Target: 30S ribosomal protein S25 from Pyrodictiaceae, possibly a single domain of it: MSERSGHEYTAFIPESLYKRISREIRREKYVTPYMLSEKYDMTVSLAKQVLRRLEKEGIVELYAPNRRAPIYIVKEGK

Starting binder: SEEEEEFEEEDLLFEKEFKRKLREMFEALGIRLPPEEFERIFRRMLREFFRELDKKFDEPPTPEQFYEFEEKFFDRLYKKYKSQ

Predicted complex (target, then binder):
């Protein structure tokens, strides 16, 4: 059994999950809080929090051509 | 506690605009819903919007593509609720 029954993370992100997200997101070209929420089974609120942390760390940045939309660009594929 | 409300709140301009558009659409169609039911539909439609966006665009959509996508999304929603 499993993989935790698909539990939704709501309050805090475990550091190991954050590290995994940081590594895996580098393969994406962009991400939204809603995509992150669905992919990693967390609330949209927590996904917004994770994206702000990733932005502070320089891994993502808000998509400048359309700042109205909550779309983040992944800064490196390197 | 107040940190949790802040994290959940959306404060995203797009989300506020999306909610306003959805409310205006229901008003135009004469659909009246309890506030709690409207909120559930709003949250569900936001998730569907971005799920469809993710399926349609491998690269981040340009402003013009995003606008057209949003317009088509609401047009489909309008037609769906008008026919009910």
């Amino acid at each position: 059994m499993s993989e935790r029954s698909g539990h939704e993370y709501t309050a805090f992100i475990p550091e190991s999950l954050y590290k995994r997200i940081s590594r895996e997101i580098r393969r994406e070209k962009y991400v939204t809080p809603y995509m992150l929420s669905e992919k990693y089974d967390m609330t949209v609120s927590l996904a917004k929090q994770v994206l702000r942390r990733l932005e502070k760390e320089g891994i993502v940045e808000l998509y400048a051509p359309n700042r109205r939309a909550p779309i983040y660009i992944v800064k490196e594929g390197k | 506690s107040e940190e949790e409300e802040e994290f959940e709140e959306e404060d995203l301009l797009f989300e506020k605009e999306f909610k306003r558009k959805l409310r205006e659409m229901f008003e135009a169609l004469g659909i009246r819903l309890p506030p709690e039911e409207f909120e559930r539909i709003f949250r569900r439609m936001l998730r569907e919007f971005f799920r469809e966006l993710d399926k349609k665009f491998d690269e981040p959509p340009t402003p013009e593509q995003f606008y057209e996508f949003e317009e088509k999304f609401f047009d489909r929603l309008y037609k769906k609720y008008k026919s009910q």

All structures and binding effects here are computational predictions, not measurements.

## Step 1

Problem: Is predicted binding impaired by the binder substitutions L46M+L53M+D58L+F66Y?

Solution: Yes, so the starting design stays. Binder M46 keeps the packing on target Y34, M53 gains a backbone hydrogen bond to target Y30, and L58 remains peripheral. Y66, in helix 4, loses contact with target I71, a possible cost that cannot be separated from the other substitutions.

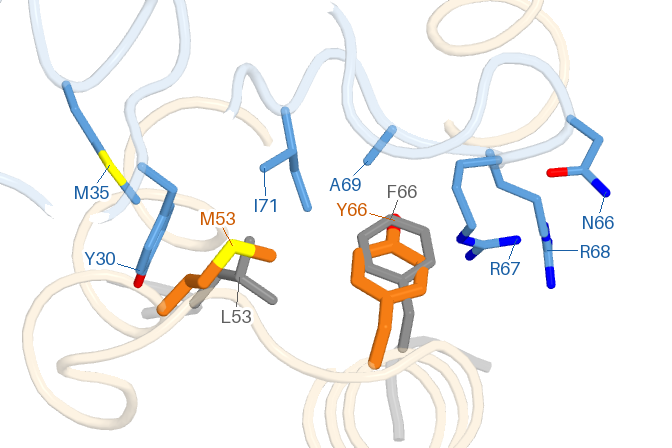
F66Y and L53M near target Y30, A69 and I71, with old side chains gray, new ones orange and target residues blue. In every panel, a dashed line is a polar contact in that particular model; only those that persist from model to model count as bonds in the text.

## Step 2

Problem: Is the F7Y+F50N variant predicted to bind worse than the best design so far?

Solution: Yes, far worse, with no reliable pose. Binder F7 has no stable target contact, but F50, in helix 3, rests on target T32, Y34 and P70. A small, polar asparagine probably cannot cover that patch.

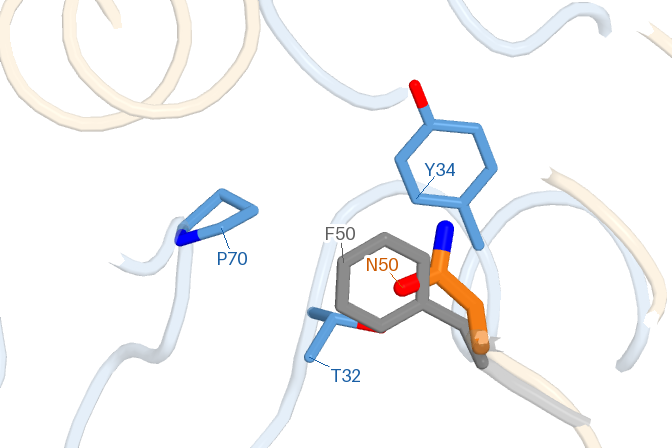
F50N overlaid on the earlier pose, with target T32, Y34 and P70.

## Step 3

Problem: Does E4P+E15K+L53A+F66Y push predicted affinity up or down?

Solution: Sharply down, and the binder's placement becomes uncertain. Binder E15, in helix 2, hydrogen-bonds to target Y34 and pairs with target K48, which a lysine would be expected to repel. Proline may also disturb helix 1.

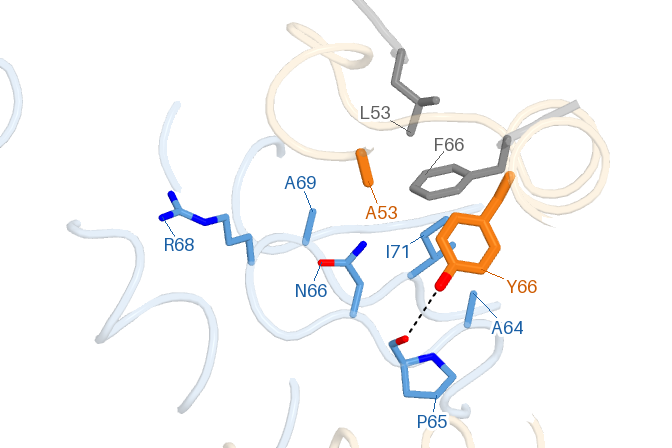
F66Y and L53A with target N66, R68, A69 and I71.

## Step 4

Problem: Is F14Y+L53R+F66Y expected to keep, gain or lose binding?

Solution: It is likely to lose a great deal, and no convincing complex forms. Binder F14 lies against target R68 and P70, and F66 against target A69 and I71. Added hydroxyls may suit these contacts poorly, as may a charge at binder position 53, beside target I71.

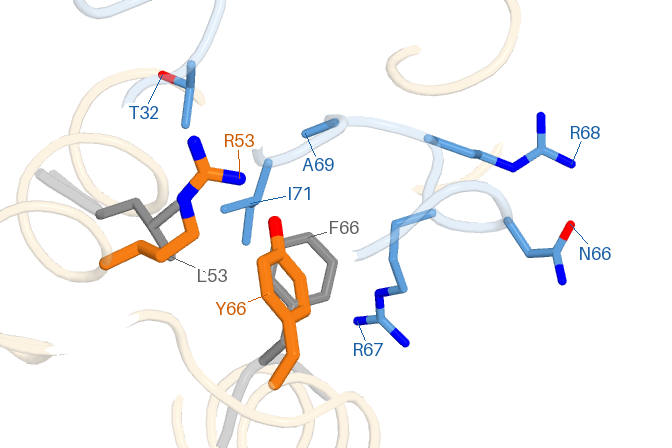
F66Y and L53R with target T32, R68, A69 and I71.

## Step 5

Problem: The budget covers only predicted improvements. Does L46Y+R51N+E59V+T62W qualify?

Solution: It doesn't; predicted binding falls steeply, with no dependable pose. The substitutions remove the charges that pair binder R51 with target E38 and binder E59 with target K29, and add bulk near target Y34 and Y63. No single cause stands out.

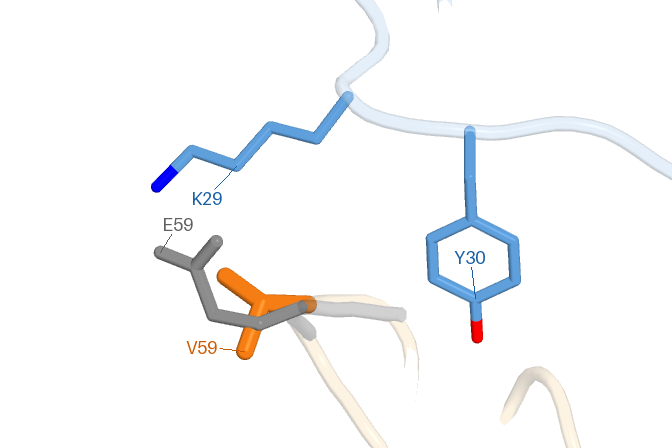
E59V overlaid on the earlier pose, with target K29 and Y30.

## Step 6

Problem: Does L13P+L46M+D54K impair modelled binding?

Solution: Not at all; it enhances it, and this becomes the best design so far. Binder D54, in helix 3, only packs on target M35. K54 keeps that contact, forms a salt bridge with target E28, and both packs on target Y30 and hydrogen-bonds to its backbone. Lysine's reach and charge plausibly explain the gain, though it is not tested alone. Binder M46 still meets target Y34, and P13 makes no lasting contact.

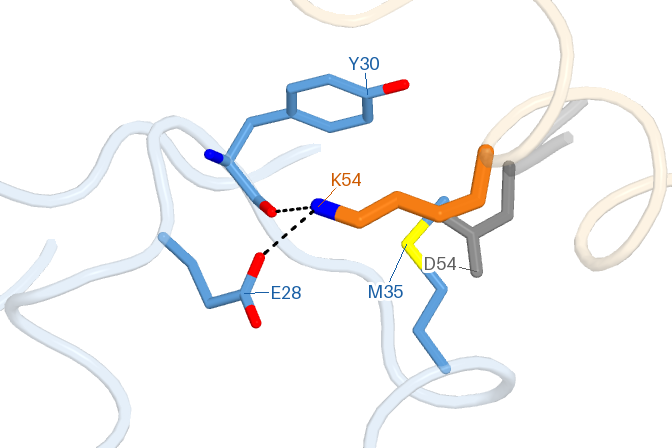
D54K with target E28, Y30 and M35.

## Step 7

Problem: Is S1A+E9I+E17Q+L53Y a worse binder in the prediction than the best design so far?

Solution: Yes, much worse, and its pose is unresolved. Binder E9 and E17 lose the charges that pair with target R52 and R68, respectively. Tyrosine at binder position 53 may also crowd target Y30 and M35.

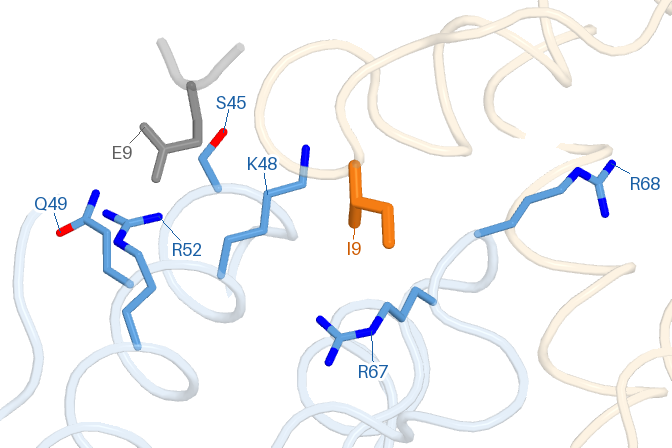
E9I overlaid on the earlier pose, with target S45, K48, Q49 and R52.

## Step 8

Problem: Which way does S1K+F7M+P60F move computed affinity?

Solution: Far down. Binder K1 and M7 contribute little contact, and F60 touches target Y30, Y63 and I73 just as P60 does. Yet the binder shifts, losing the packing of its L12 on target K48 and its E15 on target Y34. Proline's rigidity may help set the loop's shape.

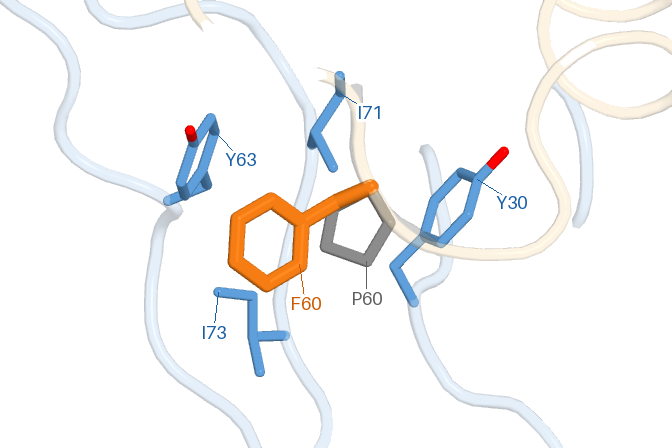
P60F with target Y30, Y63, I71 and I73.

## Step 9

Problem: Should we expect E59Q+T62I to keep, gain or lose binding?

Solution: It is likely to gain, and both loop substitutions are carried forward. Binder Q59 gives up the salt bridge to target K29, and I62 only grazes target Y63 and N66, so direct contacts do not explain the result. The loop may settle differently: binder P61 moves its backbone hydrogen bond from target Y63 to N66, and binder Y67 now reaches target R68.

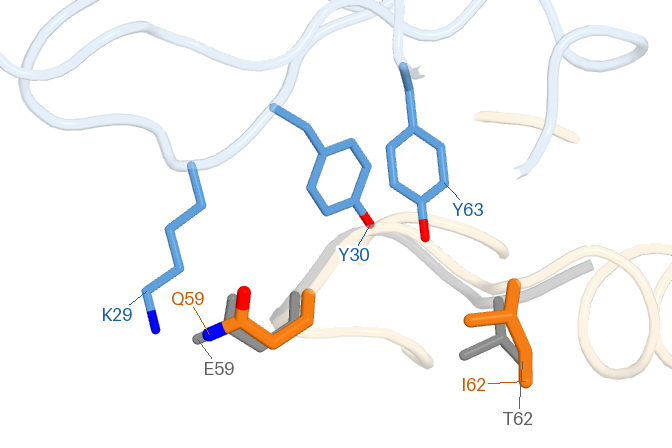
E59Q and T62I with target K29, Y30 and Y63.

## Step 10

Problem: Does E15L+R40T+Q59E+P63K earn a place among variants predicted to improve binding?

Solution: No; predicted binding drops heavily. Binder L15 still packs on target Y34, but can neither hydrogen-bond to it nor pair with target K48. Binder K63 loses the packing on target P65, and the pose moves. Restoring the salt bridge from binder E59 to target K29 does not compensate.

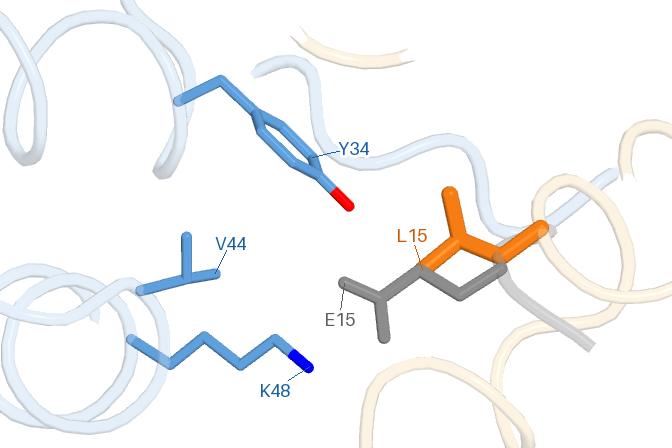
E15L with target Y34, V44 and K48.

## Step 11

Problem: Is binding predicted to suffer from R43K+F50L+Q59E+P61Y?

Solution: Yes, severely, with no trustworthy pose. Leucine at binder position 50 offers target T32, Y34 and P70 less surface than phenylalanine. Replacing binder P61 may also loosen the loop that holds target N66 and I71.

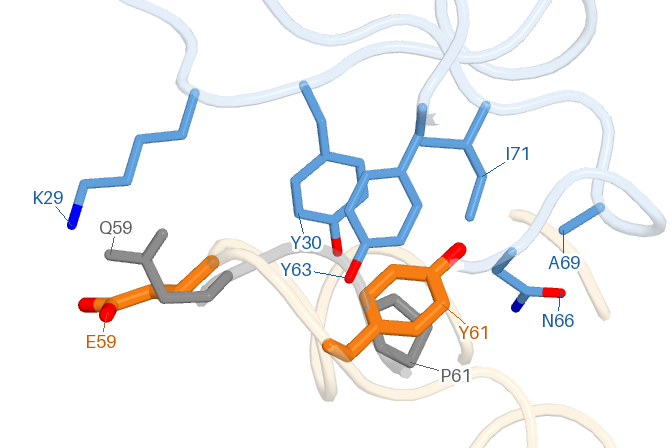
P61Y and Q59E overlaid on the earlier pose, with target K29, N66 and I71.

## Step 12

Problem: Is R40D+R44N+E70F expected to bind worse than the best design so far?

Solution: Yes, worse. Binder positions 40 and 44 stay off the interface. E70, in helix 4, forms a salt bridge with target R68, whereas F70 finds no steady partner. Losing that charge pair is the likeliest explanation.

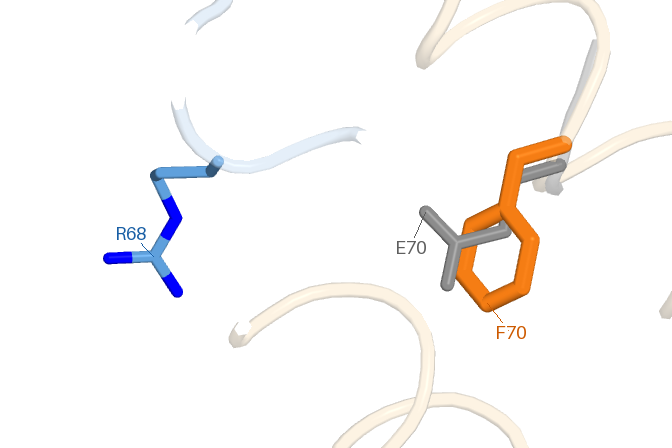
E70F with target R68.

## Step 13

Problem: Does F14W+E15W raise or lower predicted affinity?

Solution: It lowers it greatly. Binder W14 keeps target R68 and P70 and adds A69, but W15 loses hold of target Y34 and K48. The binder repositions, and its E9 parts from target Q49 and R52. Larger rings seem a poor trade for these polar contacts.

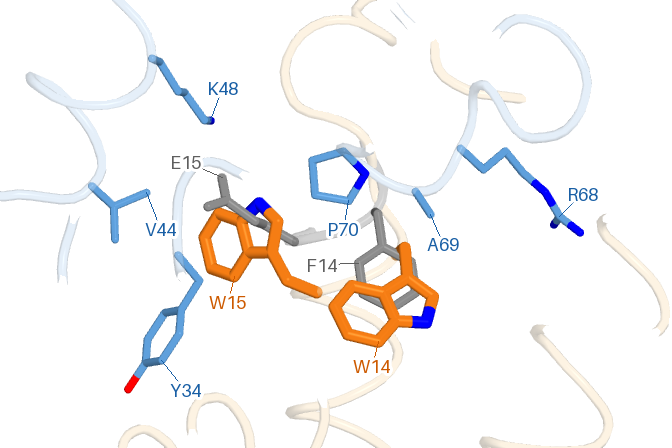
F14W and E15W with target Y34, K48, R68 and P70.

## Step 14

Problem: Is F7D+F50E+P63K likely to keep, gain or lose binding?

Solution: It is predicted to lose much of it. Binder E50 hydrogen-bonds to target T32 and the Y34 backbone, but burying a charge there probably costs more than those bonds repay. Binder F7, which by now packs on target F12 and L46, loses that contact as aspartate, and binder K63 leaves target P65.

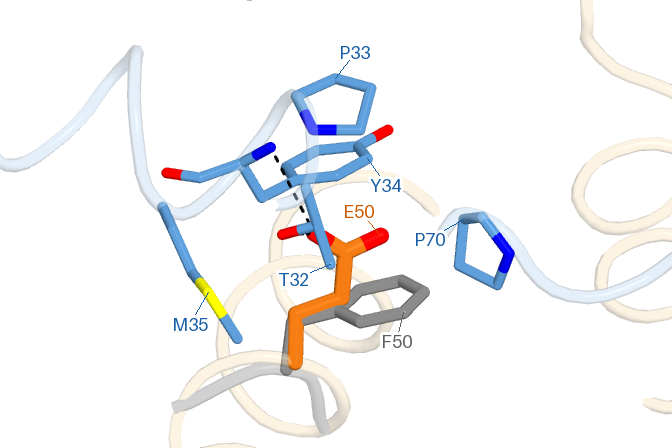
F50E with target T32, Y34, M35 and P70.

## Step 15

Problem: With funds only for predicted gains, does F7I+E8S+E9L+E15G qualify?

Solution: It doesn't; modelled binding falls a long way, and no clear pose emerges. Leucine cannot make binder E9's polar links to target Q49 and R52. Glycine removes the binder E15 side chain that bridges target Y34 and K48, and may weaken helix 2.

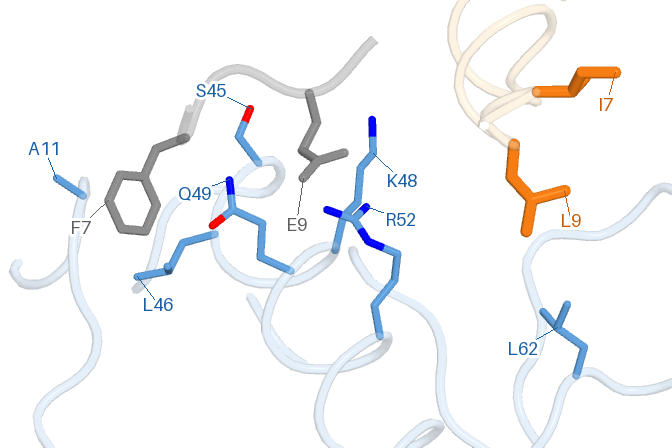
E9L and F7I overlaid on the earlier pose, with target L46, Q49 and R52.

## Step 16

Problem: Does F7W+Y67W impair computed binding?

Solution: Yes. Binder W7 gives up the packing on target F12 and L46, and W67 gives up target R68. Both tryptophans merely brush the target, suggesting that their extra bulk does not fit.

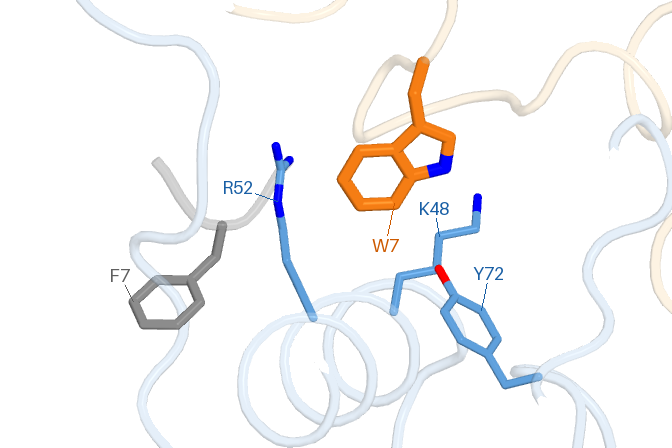
F7W, with the old binder overlaid on the new pose, near target K48, R52 and Y72.

## Step 17

Problem: Is R43K+P63R predicted to bind worse than the best design so far?

Solution: No, they are comparable, and the variant is not adopted. Binder K43 stays off the interface, and R63 only skims target P65 and N66. In a shifted pose, binder E9 loses target R52 while binder D11 pairs with target K48, so the changes may cancel.

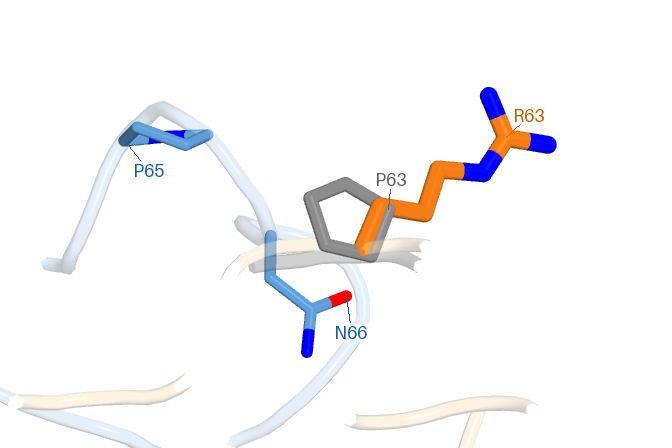
P63R with target P65 and N66.

## Step 18

Problem: Does E9D+D58P+P63Q+Y67D send predicted affinity up or down?

Solution: Up, and all four are carried forward. In helix 4, binder D67 replaces packing on target R68 with a salt bridge. Binder Q63 makes a backbone hydrogen bond to target P65, using an amide hydrogen that proline lacks, and packs on target N66 and R68. These gains apparently outweigh the salt bridges lost at binder positions 9 and 58, to target R52 and K29 respectively.

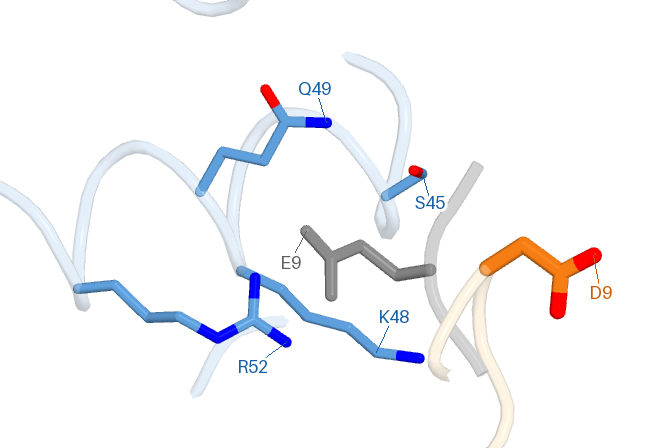
E9D with target S45, K48, Q49 and R52.

## Step 19

Problem: Do you expect I62S+F74M to keep, gain or lose binding?

Solution: It is likely to lose binding. Binder I62 now packs on target P65, which the smaller serine fails to do, and neighbouring P61 loses its backbone hydrogen bond to target N66. Binder position 74 has no stable contact either way, so the loop is the likelier cause.

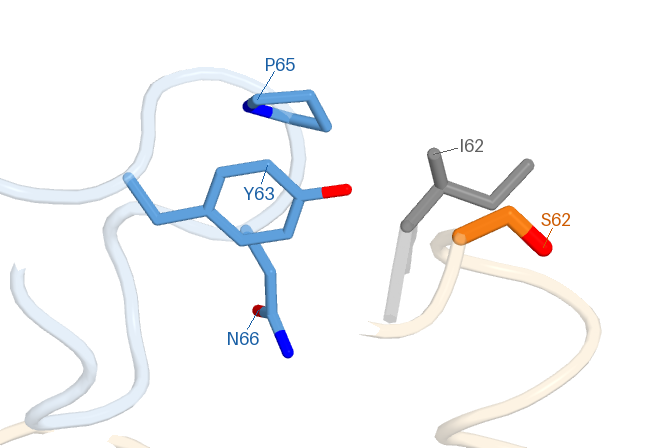
I62S with target Y63, P65 and N66.

## What this target wants

The best design overall comes from step 18 and combines the substitutions of steps 6, 9 and 18. It is predicted to bind far better than the start, with a confidently modelled interface.

Final binder: SEEEEEFEDEDLPFEKEFKRKLREMFEALGIRLPPEEFERIFRRMMREFFRELKKKFPQPPIQEQFDEFEEKFFDRLYKKYKSQ

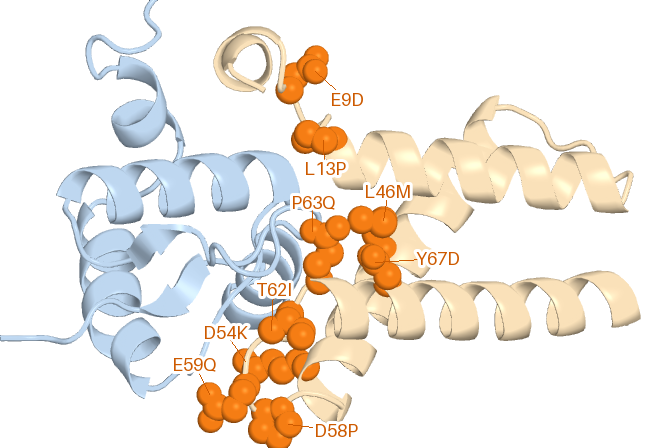
The final complex, with the target pale blue, the binder pale orange and the changed side chains as orange spheres.

The predictions favor a nonpolar centre: binder F50 on target T32, Y34, M35 and P70, flanked by binder L12, F14 and F66, with M46 on target Y34. Around it they favor matched charges. Binder E15 serves target Y34 and K48; binder E17, D67 and E70 surround target R68; and binder R51 and K54 meet target E38 and E28, respectively. Along target Y63 to N66, they favor binder P60, P61, I62 and Q63, which combine packing with backbone hydrogen bonds.

The predictions disfavor replacing binder F50 or E15, removing the acid at position 70, shrinking I62 and adding bulky aromatics at the interface, although each is tested only alongside other substitutions. Not every salt bridge is needed: improved designs give up those to target K29 and R52.